The target is a cupin domain-containing protein from Chloroflexota, possibly a single domain of it.

Target sequence: MDKTYPDPAPIVEAAAVAWSEHPRFRDIGMKSLLAADANPLAGVNIVRVPPTGVIGRHLHIKEIETVYVLSGQTMLTLGDSDYDFNVGQIVAIPAGLEHALVNTGSETVELLCIFTPPLS

Starting antibody Fv, numbered sequentially along each chain: VH: QVQLVQSGAEVKKPGSSVKVSCKASGGTKGGYVASWVRQAPGQGLEWMGGIISSVGRTNYAQKFQGRVTITADESTSTAYMELSSLRSEDTAVYYCARRQTIKPVGGGPVSKSPRIWGQGTTVTVSS VL: QSALTQPASVSASPGQSITISCTGTSSGDLGYREVSWYQQHPGKAPKLLIFDNSKRPSGVSHRFSGSKSGNTASLTISGLQAEDEADYYCASRLDILERVFGTGTKVTVL

This is the structural model for those sequences.
């Protein structure tokens, strides 16, 4: 029998993954759930933003960033527009579009962030 | 239909403070981003600082850091700017401008929120 | 030094077209940022003419058009009329709250 499947990547329990400091934003936590070695087409992170926390204005030149709000309330800035962006909402942020996010609630915000392609 | 109405003109002595209000009429509710911009006679527009109304987060131009305080009262839809230690070069028209936060509705498309300006408040600083 | 530089003045006769430039400086690079343009008549608050580089709000004449290429944005006024005599400012957003205005251009209709 020469028909085989690659060994599946391990199932990741997000709760067991340790928080690290976000490499780009002060006081922002990040968990890398799936990196390029597990999925070469998409990177998957959870990001946490404490109350009063800010992800400052930035862009990604070649990556589309899809963001789903797992918990909390935010103001998401896309270009020159500001949006209420709260738990259960999702957006695909085009490559090249400057964006920022502010925790506008009293609880920690958690975001599921998917990058296509993965961040380098 | 939303209008920003600012408090009236003020004449101040050097060393004093001024507090200018900016109220949205027309019953707007929800969060907004407000900016304060001034214009000295014959001069251009100068950004002083801004605020996110829902959380009170501010940022000030370096030139005014330590002299300016911006606050917002979301329940009355009113923002305030206070400038202390006034000098003659603070004589200017002070404008507020704001942009409402867009609320996604049922997953449908949302209208862009226009940036709107108050009528301006003249502050004259003289001895 | 202002972060966005404009010519101090521009003049032309009625019916002509003018273009006002807005160029980023070391303290205010335009890069990927959206540019807005404002018109201000004496004693009045600024009025938005152009947002997102080239879009007109409802009620603004098609005689006003905007564009942006690299570090330079441009406002063009075609078919110049007497009421176009005003000051014009470009503006951009640097971060969540930070805003920057150009140095301003006085347009004179001859």
């Amino acid at each position: 029998m020469d028909k085989t499947y690659p060994d599946p990547a391990p199932i990741v329990e997000a709760a067991a993954v340790a928080w690290s400091e976000h490499p780009r934003f002060r006081d922002i936590g990040m968990k890398s759930l799936l990196a390029a070695d597990a999925n070469p087409l998409a990177g998957v992170n959870i990001v946490r933003v404490p109350p009063t926390g800010v992800i400052g204005r930035h862009l990604h030149i070649k990556e589309i960033e899809t963001v789903y709000v797992l918990s909390g309330q935010t103001m998401l800035t896309l270009g020159d527009s500001d949006y209420d962006f709260n738990v259960g909402q999702i957006v695909a942020i085009p490559a090249g579009l400057e964006h920022a996010l502010v925790n506008t609630g009293s609880e920690t915000v958690e975001l599921l962030c998917i990058f296509t392609p993965p961040l380098s | 239909q939303v209008q920003l109405v600012q408090s009236g003109a003020e004449v101040k002595k050097p060393g004093s403070s001024v507090k200018v209000s900016c109220k949205a009429s027309g019953g707007t509710k929800g969060g907004y981003v407000a900016s304060w911009v001034r214009q000295a006679p014959g001069q251009g527009l100068e950004w002083m600082g801004g605020i996110i109304s829902s959380v009170g987060r501010t940022n000030y131009a370096q030139k005014f850091q330590g002299r300016v305080t911006i606050t917002a009262d979301e329940s009355t839809s009113t923002a305030y700017m206070e400038l202390s230690s006034l000098r003659s070069e603070d004589t200017a028209v002070y404008y507020c401008a704001r942009r409402q936060t867009i609320k996604p509705v049922g997953g449908g498309p949302v209208s862009k929120s226009p940036r709107i300006w108050g009528q301006g408040t003249t502050v004259t600083v003289s001895s | 030094q202002s972060a966005l530089t404009q010519p101090a003045s521009v003049s032309a006769s009625p019916g002509q077209s003018i273009t006002i430039s807005c160029t980023g400086t070391s303290s205010g690079d335009l890069g990927y940022r959206e540019v807005s343009w404002y018109q201000q008549h004496p004693g009045k608050a600024p009025k938005l003419l152009i947002f997102d580089n080239s879009k007109r709000p409802s009620g603004v004449s098609h005689r006003f058009s905007g564009s942006k290429s690299g570090n330079t944005a441009s406002l063009t006024i075609s078919g110049l009329q007497a009421e176009d005599e005003a000051d014009y400012y470009c503006a951009s957003r640097l971060d969540i709250l930070e805003r920057v205005f150009g140095t301003g251009t006085k347009v004179t209709v001859l």

Every structure and binding effect described here was predicted by computation, not measured.

## Candidate 1

Heavy R99K/R115S was predicted to be strongly deleterious, leaving the starting design as the parent sequence. Heavy Arg99, in CDR-H3, had held target Asp80 through a salt bridge and a hydrogen bond to its backbone, while heavy Arg115 had no stable contact. The candidate could not be placed reliably on the target, so neither mutation could be singled out.

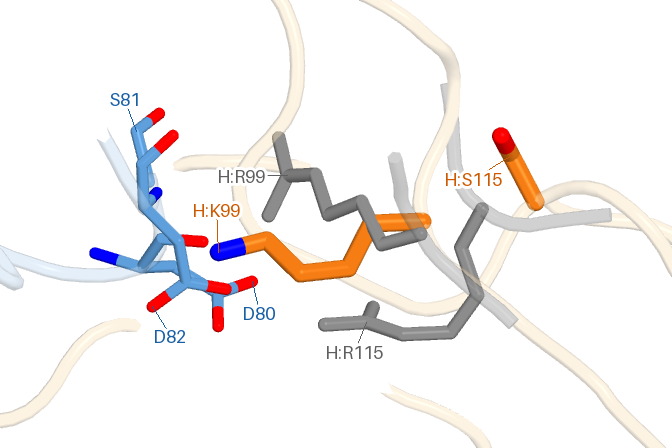
Heavy R99K/R115S laid onto the parent's pose near target Asp80, Ser81 and Asp82, with old side chains gray, new ones orange and target residues blue. Throughout, dashed lines are the polar contacts of just the one model drawn; the text counts only contacts that most of the models share.

## Candidate 2

Heavy I52Y/P104L was expected to be a much weaker binder and was dropped. In CDR-H2, Ile52 had nestled against target Met75 and Val102; tyrosine kept Met75 but traded Val102 for Thr104, perhaps fitting this nonpolar patch less well. In CDR-H3, Pro104 had rested on target Asp84, whereas leucine only grazed target Gln89. Light Arg93 also lost its hydrogen bond to the target Asp80 backbone.

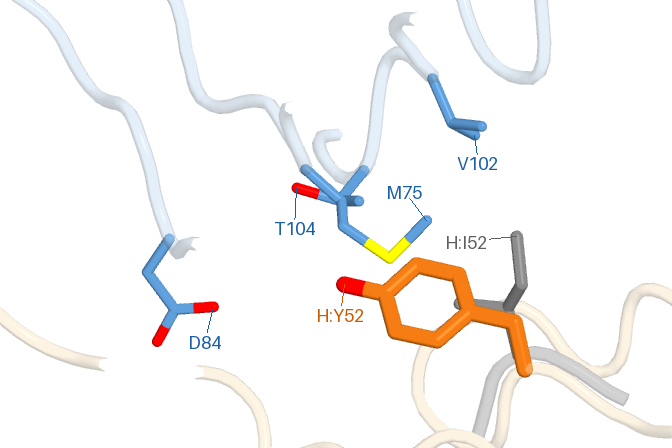
Heavy I52Y with target Met75, Asp84, Val102 and Thr104.

## Candidate 3

For heavy S54Y/I102Y, the predicted effect was severely deleterious, and the parent sequence stood. Heavy Ser54 had merely brushed target Thr104. Heavy Ile102 had lain against target Tyr83 and formed backbone-to-backbone hydrogen bonds with target Asp82 and Asp84, much as neighboring β-strands do. A bulky ring might disturb that pairing, but no dependable model of the complex emerged to show it.

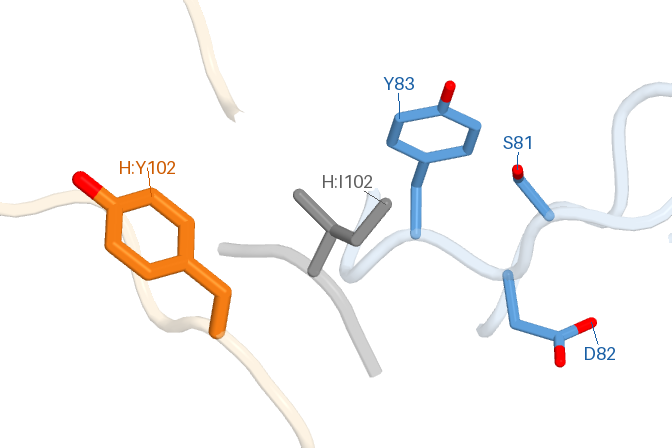
Heavy I102Y laid onto the parent's pose beside target Ser81, Asp82 and Tyr83.

## Candidate 4

Heavy P104R/light E34N was predicted to be neutral and was not adopted. Heavy Arg104 gave up proline's contact with target Asp84 and only skimmed target Gln89. In CDR-L1, Glu34 had formed a salt bridge with target Arg57 and leaned on target Gly79; asparagine made just faint contacts with target Gly79, Asp80 and Glu98. Light Asp52 also came near the like-charged target Asp80. These changes do not explain why the prediction held level.

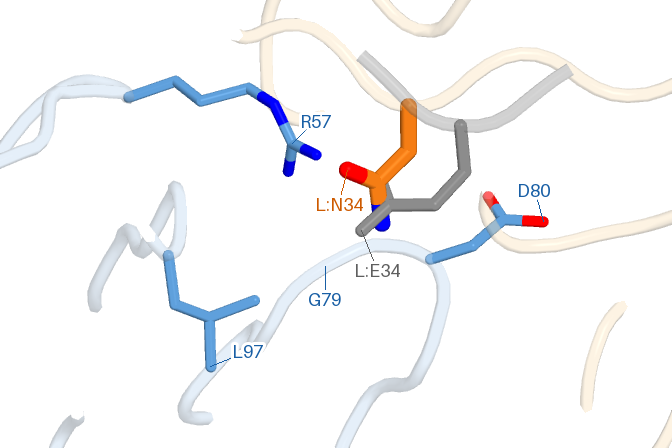
Light E34N with target Arg57, Gly79, Asp80 and Leu97.

## Candidate 5

A far weaker binder was expected from heavy S54G/light R93G, which was discarded. Light Arg93, in CDR-L3, had made salt bridges with target Asp80 and Asp82 and a hydrogen bond to the Asp80 backbone, while lying against the like-charged target Arg57. Glycine has no side chain to do this work. That loss seemed likelier to matter than the one at peripheral heavy Ser54, although the candidate's placement was too uncertain to confirm it.

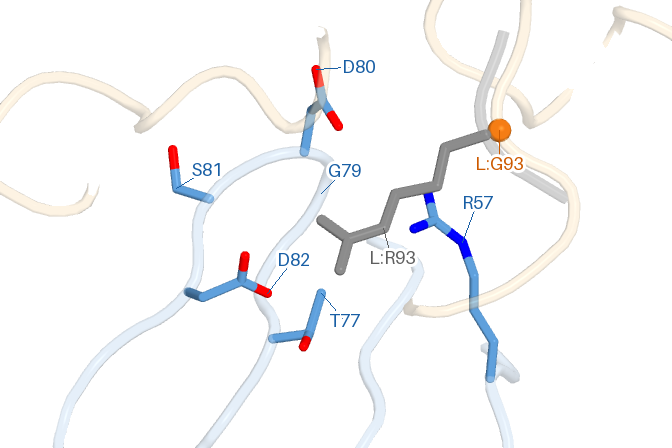
Light R93G laid onto the parent's pose near target Arg57, Asp80 and Asp82.

## Candidate 6

Heavy S54H came out neutral in the prediction, so the parent sequence was kept. Histidine turned serine's glancing contact with target Thr104 into real packing, and heavy Val110 settled against target Tyr83. Extra contact at the rim of an interface need not improve it.

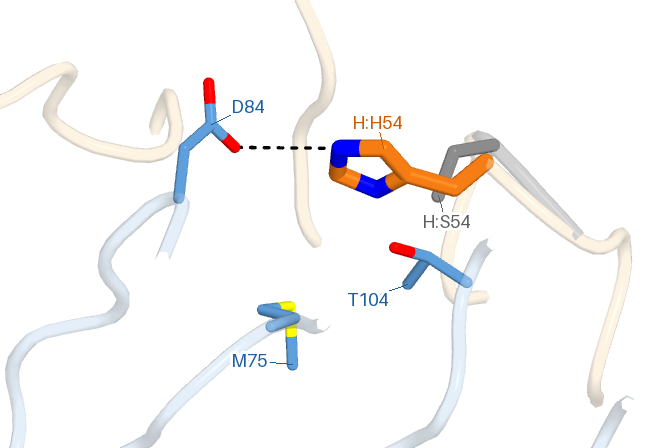
Heavy S54H with target Met75, Asp84 and Thr104.

## Candidate 7

Heavy V33R/V55Y was predicted to be deleterious and was set aside. In CDR-H1, Val33 had touched target Met75; arginine instead made a salt bridge with target Asp82. Heavy Val55 had sat against target Thr104, but tyrosine found no lasting partner. The binder shifted, breaking the contacts of heavy Ile52 with target Val102, heavy Arg57 with target Val54, and light Arg33 with target Glu98. The new charge pair apparently could not repay the disrupted fit.

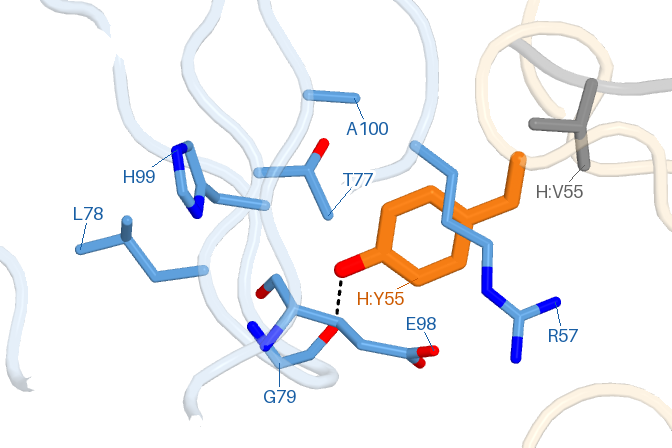
Heavy V55Y, with the old binder laid onto the new pose, near target Arg57, Thr77, Glu98 and Ala100.

## Candidate 8

With heavy I102V/light R93N, a weaker binder was expected, and the parent sequence remained. Heavy Val102 preserved isoleucine's backbone pairing and its contact with target Tyr83. Light Asn93 hydrogen-bonded to target Asp80 but, being uncharged, could not replace arginine's salt bridges. Heavy Arg99 picked up a bridge to target Asp82, while light Glu34 lost its bridge to target Arg57 and light Ile96 left target Val102. The contacts pointed more toward the light-chain mutation, without isolating it.

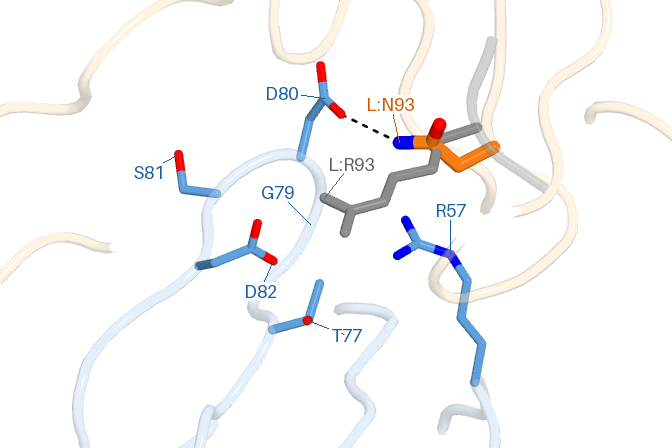
Light R93N with target Arg57, Thr77, Asp80 and Asp82.

## Candidate 9

Heavy I102R/light R93K was predicted to be highly deleterious and went no further. No trustworthy bound arrangement was found. Arginine put a long, charged chain where heavy Ile102 had met target Tyr83. Lysine kept the charge of light Arg93 but lacked the broad guanidinium group that can engage neighboring aspartates together. Either could have been responsible.

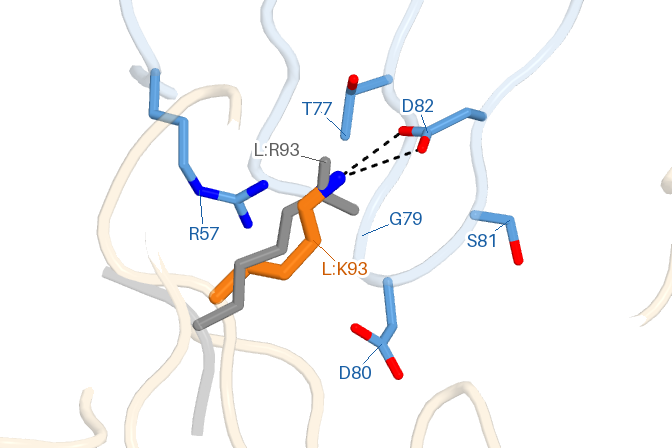
Light R93K with target Arg57, Gly79, Asp80 and Asp82.

## Candidate 10

Light Y32W/I96P was expected to bind more weakly than the parent sequence and was rejected. Light Tyr32 had covered target Leu59, whereas tryptophan lay against target Glu98. Light Pro96 kept isoleucine's contacts with target Ala100 and Val102 and added target Val54. Light Arg93 exchanged its hydrogen bond to the target Asp80 backbone for one with target Arg57, and light Glu34 lost its salt bridge. Proline's rigidity or tryptophan's bulk may have unsettled these loops.

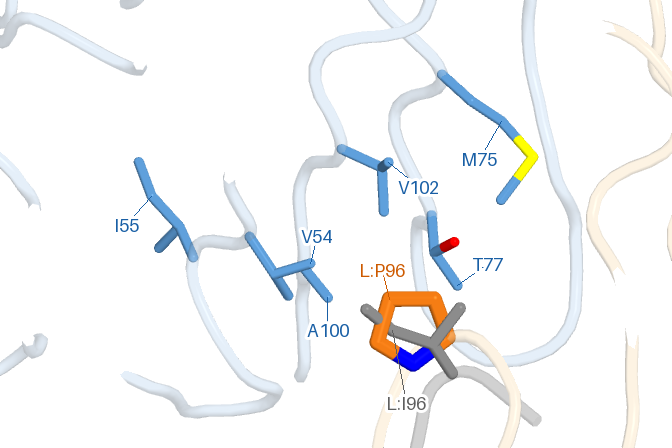
Light I96P with target Val54, Met75, Ala100 and Val102.

## Candidate 11

Light R33K was predicted to be beneficial and became the parent sequence. Like arginine, lysine formed a salt bridge with target Glu98 while sitting near the positive target Arg57. The only other difference was that light Arg93 lost its hydrogen bond to the target Asp80 backbone. Lysine's smaller head group may fit better here, but the contacts did not account for the gain.

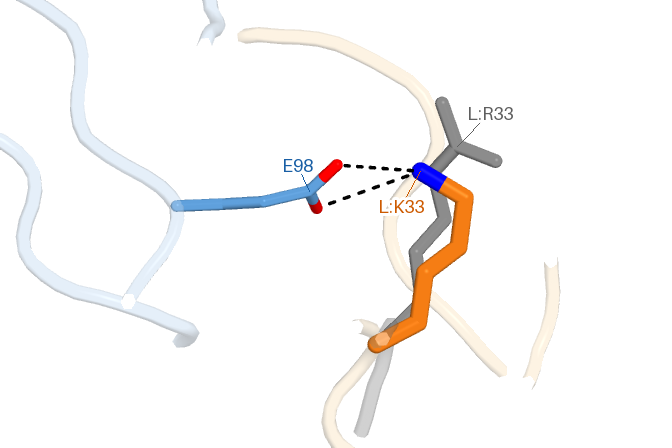
Light R33K with target Glu98.

## Candidate 12

The prediction for light E34V was deleterious, so glutamate stayed. Valine lay against target Gly79 and Asp80 but could not form the salt bridge with target Arg57. Light Asp52 gained a hydrogen bond to the target Asp80 backbone, and heavy Thr101 gained contacts, without rescuing the candidate. Because asparagine had also lost the bridge in neutral candidate 4, a nonpolar group in these charged surroundings may have been part of the cost.

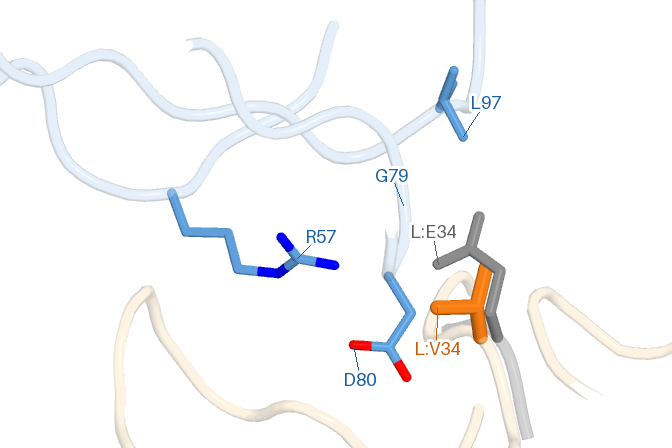
Light E34V with target Arg57, Gly79, Asp80 and Leu97.

## Candidate 13

Heavy R57F was expected to be a much weaker binder and was not retained. This CDR-H2 arginine had hydrogen-bonded to the backbone of target Thr52 and lain along target Val54. Phenylalanine kept the Val54 contact but had no donor in its side chain. Added packing by heavy Thr101 and light Ile96 did not compensate, suggesting that the polar anchor mattered more than a hydrophobic surface.

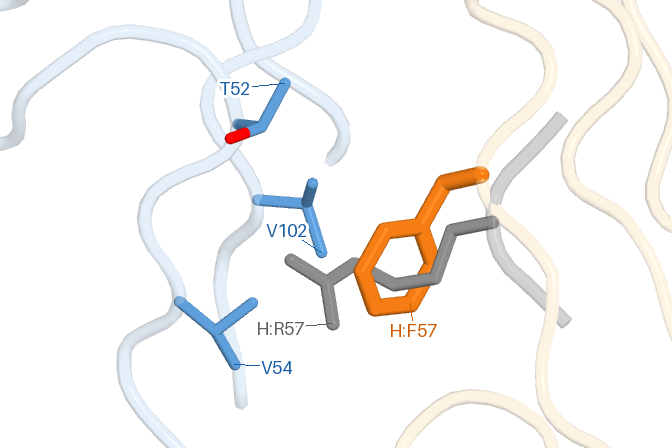
Heavy R57F with target Thr52, Val54 and Val102.

## Candidate 14

Heavy G31N/R99K was expected to be a stronger binder and replaced the parent sequence. Heavy Gly31 had made no stable contact, while asparagine lightly touched target Met75, Asp84 and Thr104. Heavy Lys99 kept the hydrogen bond to the target Asp80 backbone but lost arginine's salt bridge. Heavy Thr101 reached target Met75 and hydrogen-bonded to Asp84, though it had also done so in candidates 12 and 13, so the source of the gain was unclear. R99K had been part of candidate 1 too; its effect evidently had to be read alongside the accompanying mutations.

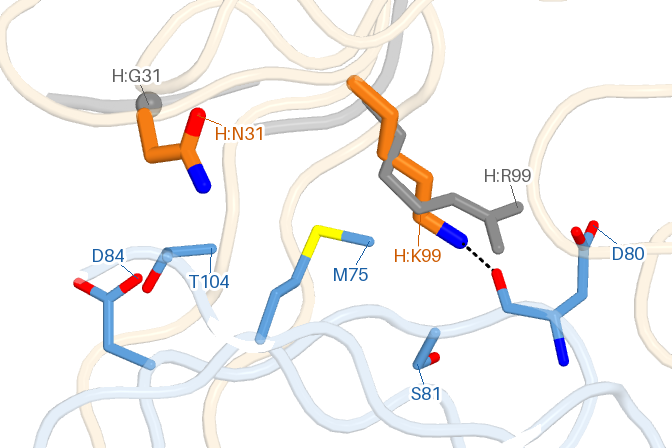
Heavy G31N/R99K with target Met75, Asp80, Ser81, Asp84 and Thr104.

## Candidate 15

Heavy T101I/R115T was predicted to be beneficial and was carried forward. Heavy Ile101 replaced threonine's hydrogen bond to target Asp84 with packing and kept the contacts with target Met75, Asp82 and Tyr83. Heavy Lys99 gained a salt bridge to target Asp80 as light Arg99 lost one, and heavy Pro104 returned to target Asp84. Heavy position 115 had no stable contact before or after. Better nonpolar filling by isoleucine was therefore a plausible explanation, though it was never tried alone.

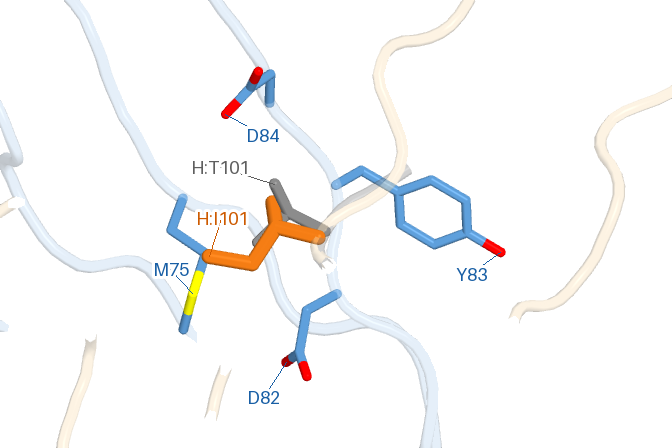
Heavy T101I with target Met75, Asp82, Tyr83 and Asp84.

## Candidate 16

Heavy Q100E had a neutral predicted effect and was not taken up. Glutamine and glutamate both made only marginal contact with target Asp82, probably too little for the added negative charge to matter.

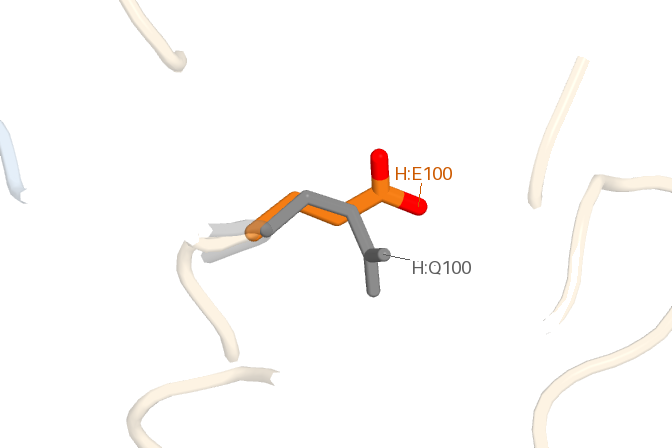
Heavy Q100E, with no target residue close enough to be drawn.

## The resulting design

Candidate 15 was the best overall, carrying heavy G31N/R99K/T101I/R115T and light R33K. It was expected to be a much stronger binder than the starting design, and its interface was modelled with confidence.

Final sequence: VH: QVQLVQSGAEVKKPGSSVKVSCKASGGTKGNYVASWVRQAPGQGLEWMGGIISSVGRTNYAQKFQGRVTITADESTSTAYMELSSLRSEDTAVYYCARKQIIKPVGGGPVSKSPTIWGQGTTVTVSS VL: QSALTQPASVSASPGQSITISCTGTSSGDLGYKEVSWYQQHPGKAPKLLIFDNSKRPSGVSHRFSGSKSGNTASLTISGLQAEDEADYYCASRLDILERVFGTGTKVTVL

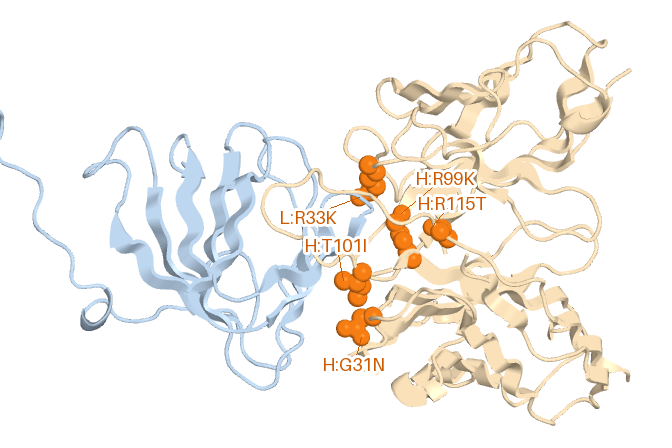
The whole final complex, with the target pale blue, the binder pale orange and side chains that differ from the start as orange spheres.

The predictions favored a CDR-H3 paired backbone to backbone with target Asp82 and Asp84, with aliphatic side chains at heavy 101 and 102 against target Met75 and Tyr83. Compact nonpolar residues at heavy 33, 52 and 55 and light 96 covered target Met75, Ala100, Val102 and Thr104.

Around this packing, they favored complementary charges: light Arg93 for target Asp80 and Asp82, heavy Lys99 for Asp80, heavy Lys103 for Asp84, light Lys33 for Glu98, and light Glu34, or possibly another polar residue, near target Arg57. Heavy 57 appeared to need a hydrogen-bond donor for the target Thr52 backbone.

The predictions disfavored phenylalanine at heavy 57 and valine at light 34. They also disfavored every candidate that replaced light Arg93 or put a bulky residue at heavy 33, 52, 55 or 102, although those mutations always came in pairs. Histidine at heavy 54 and glutamate at heavy 100 made no predicted difference.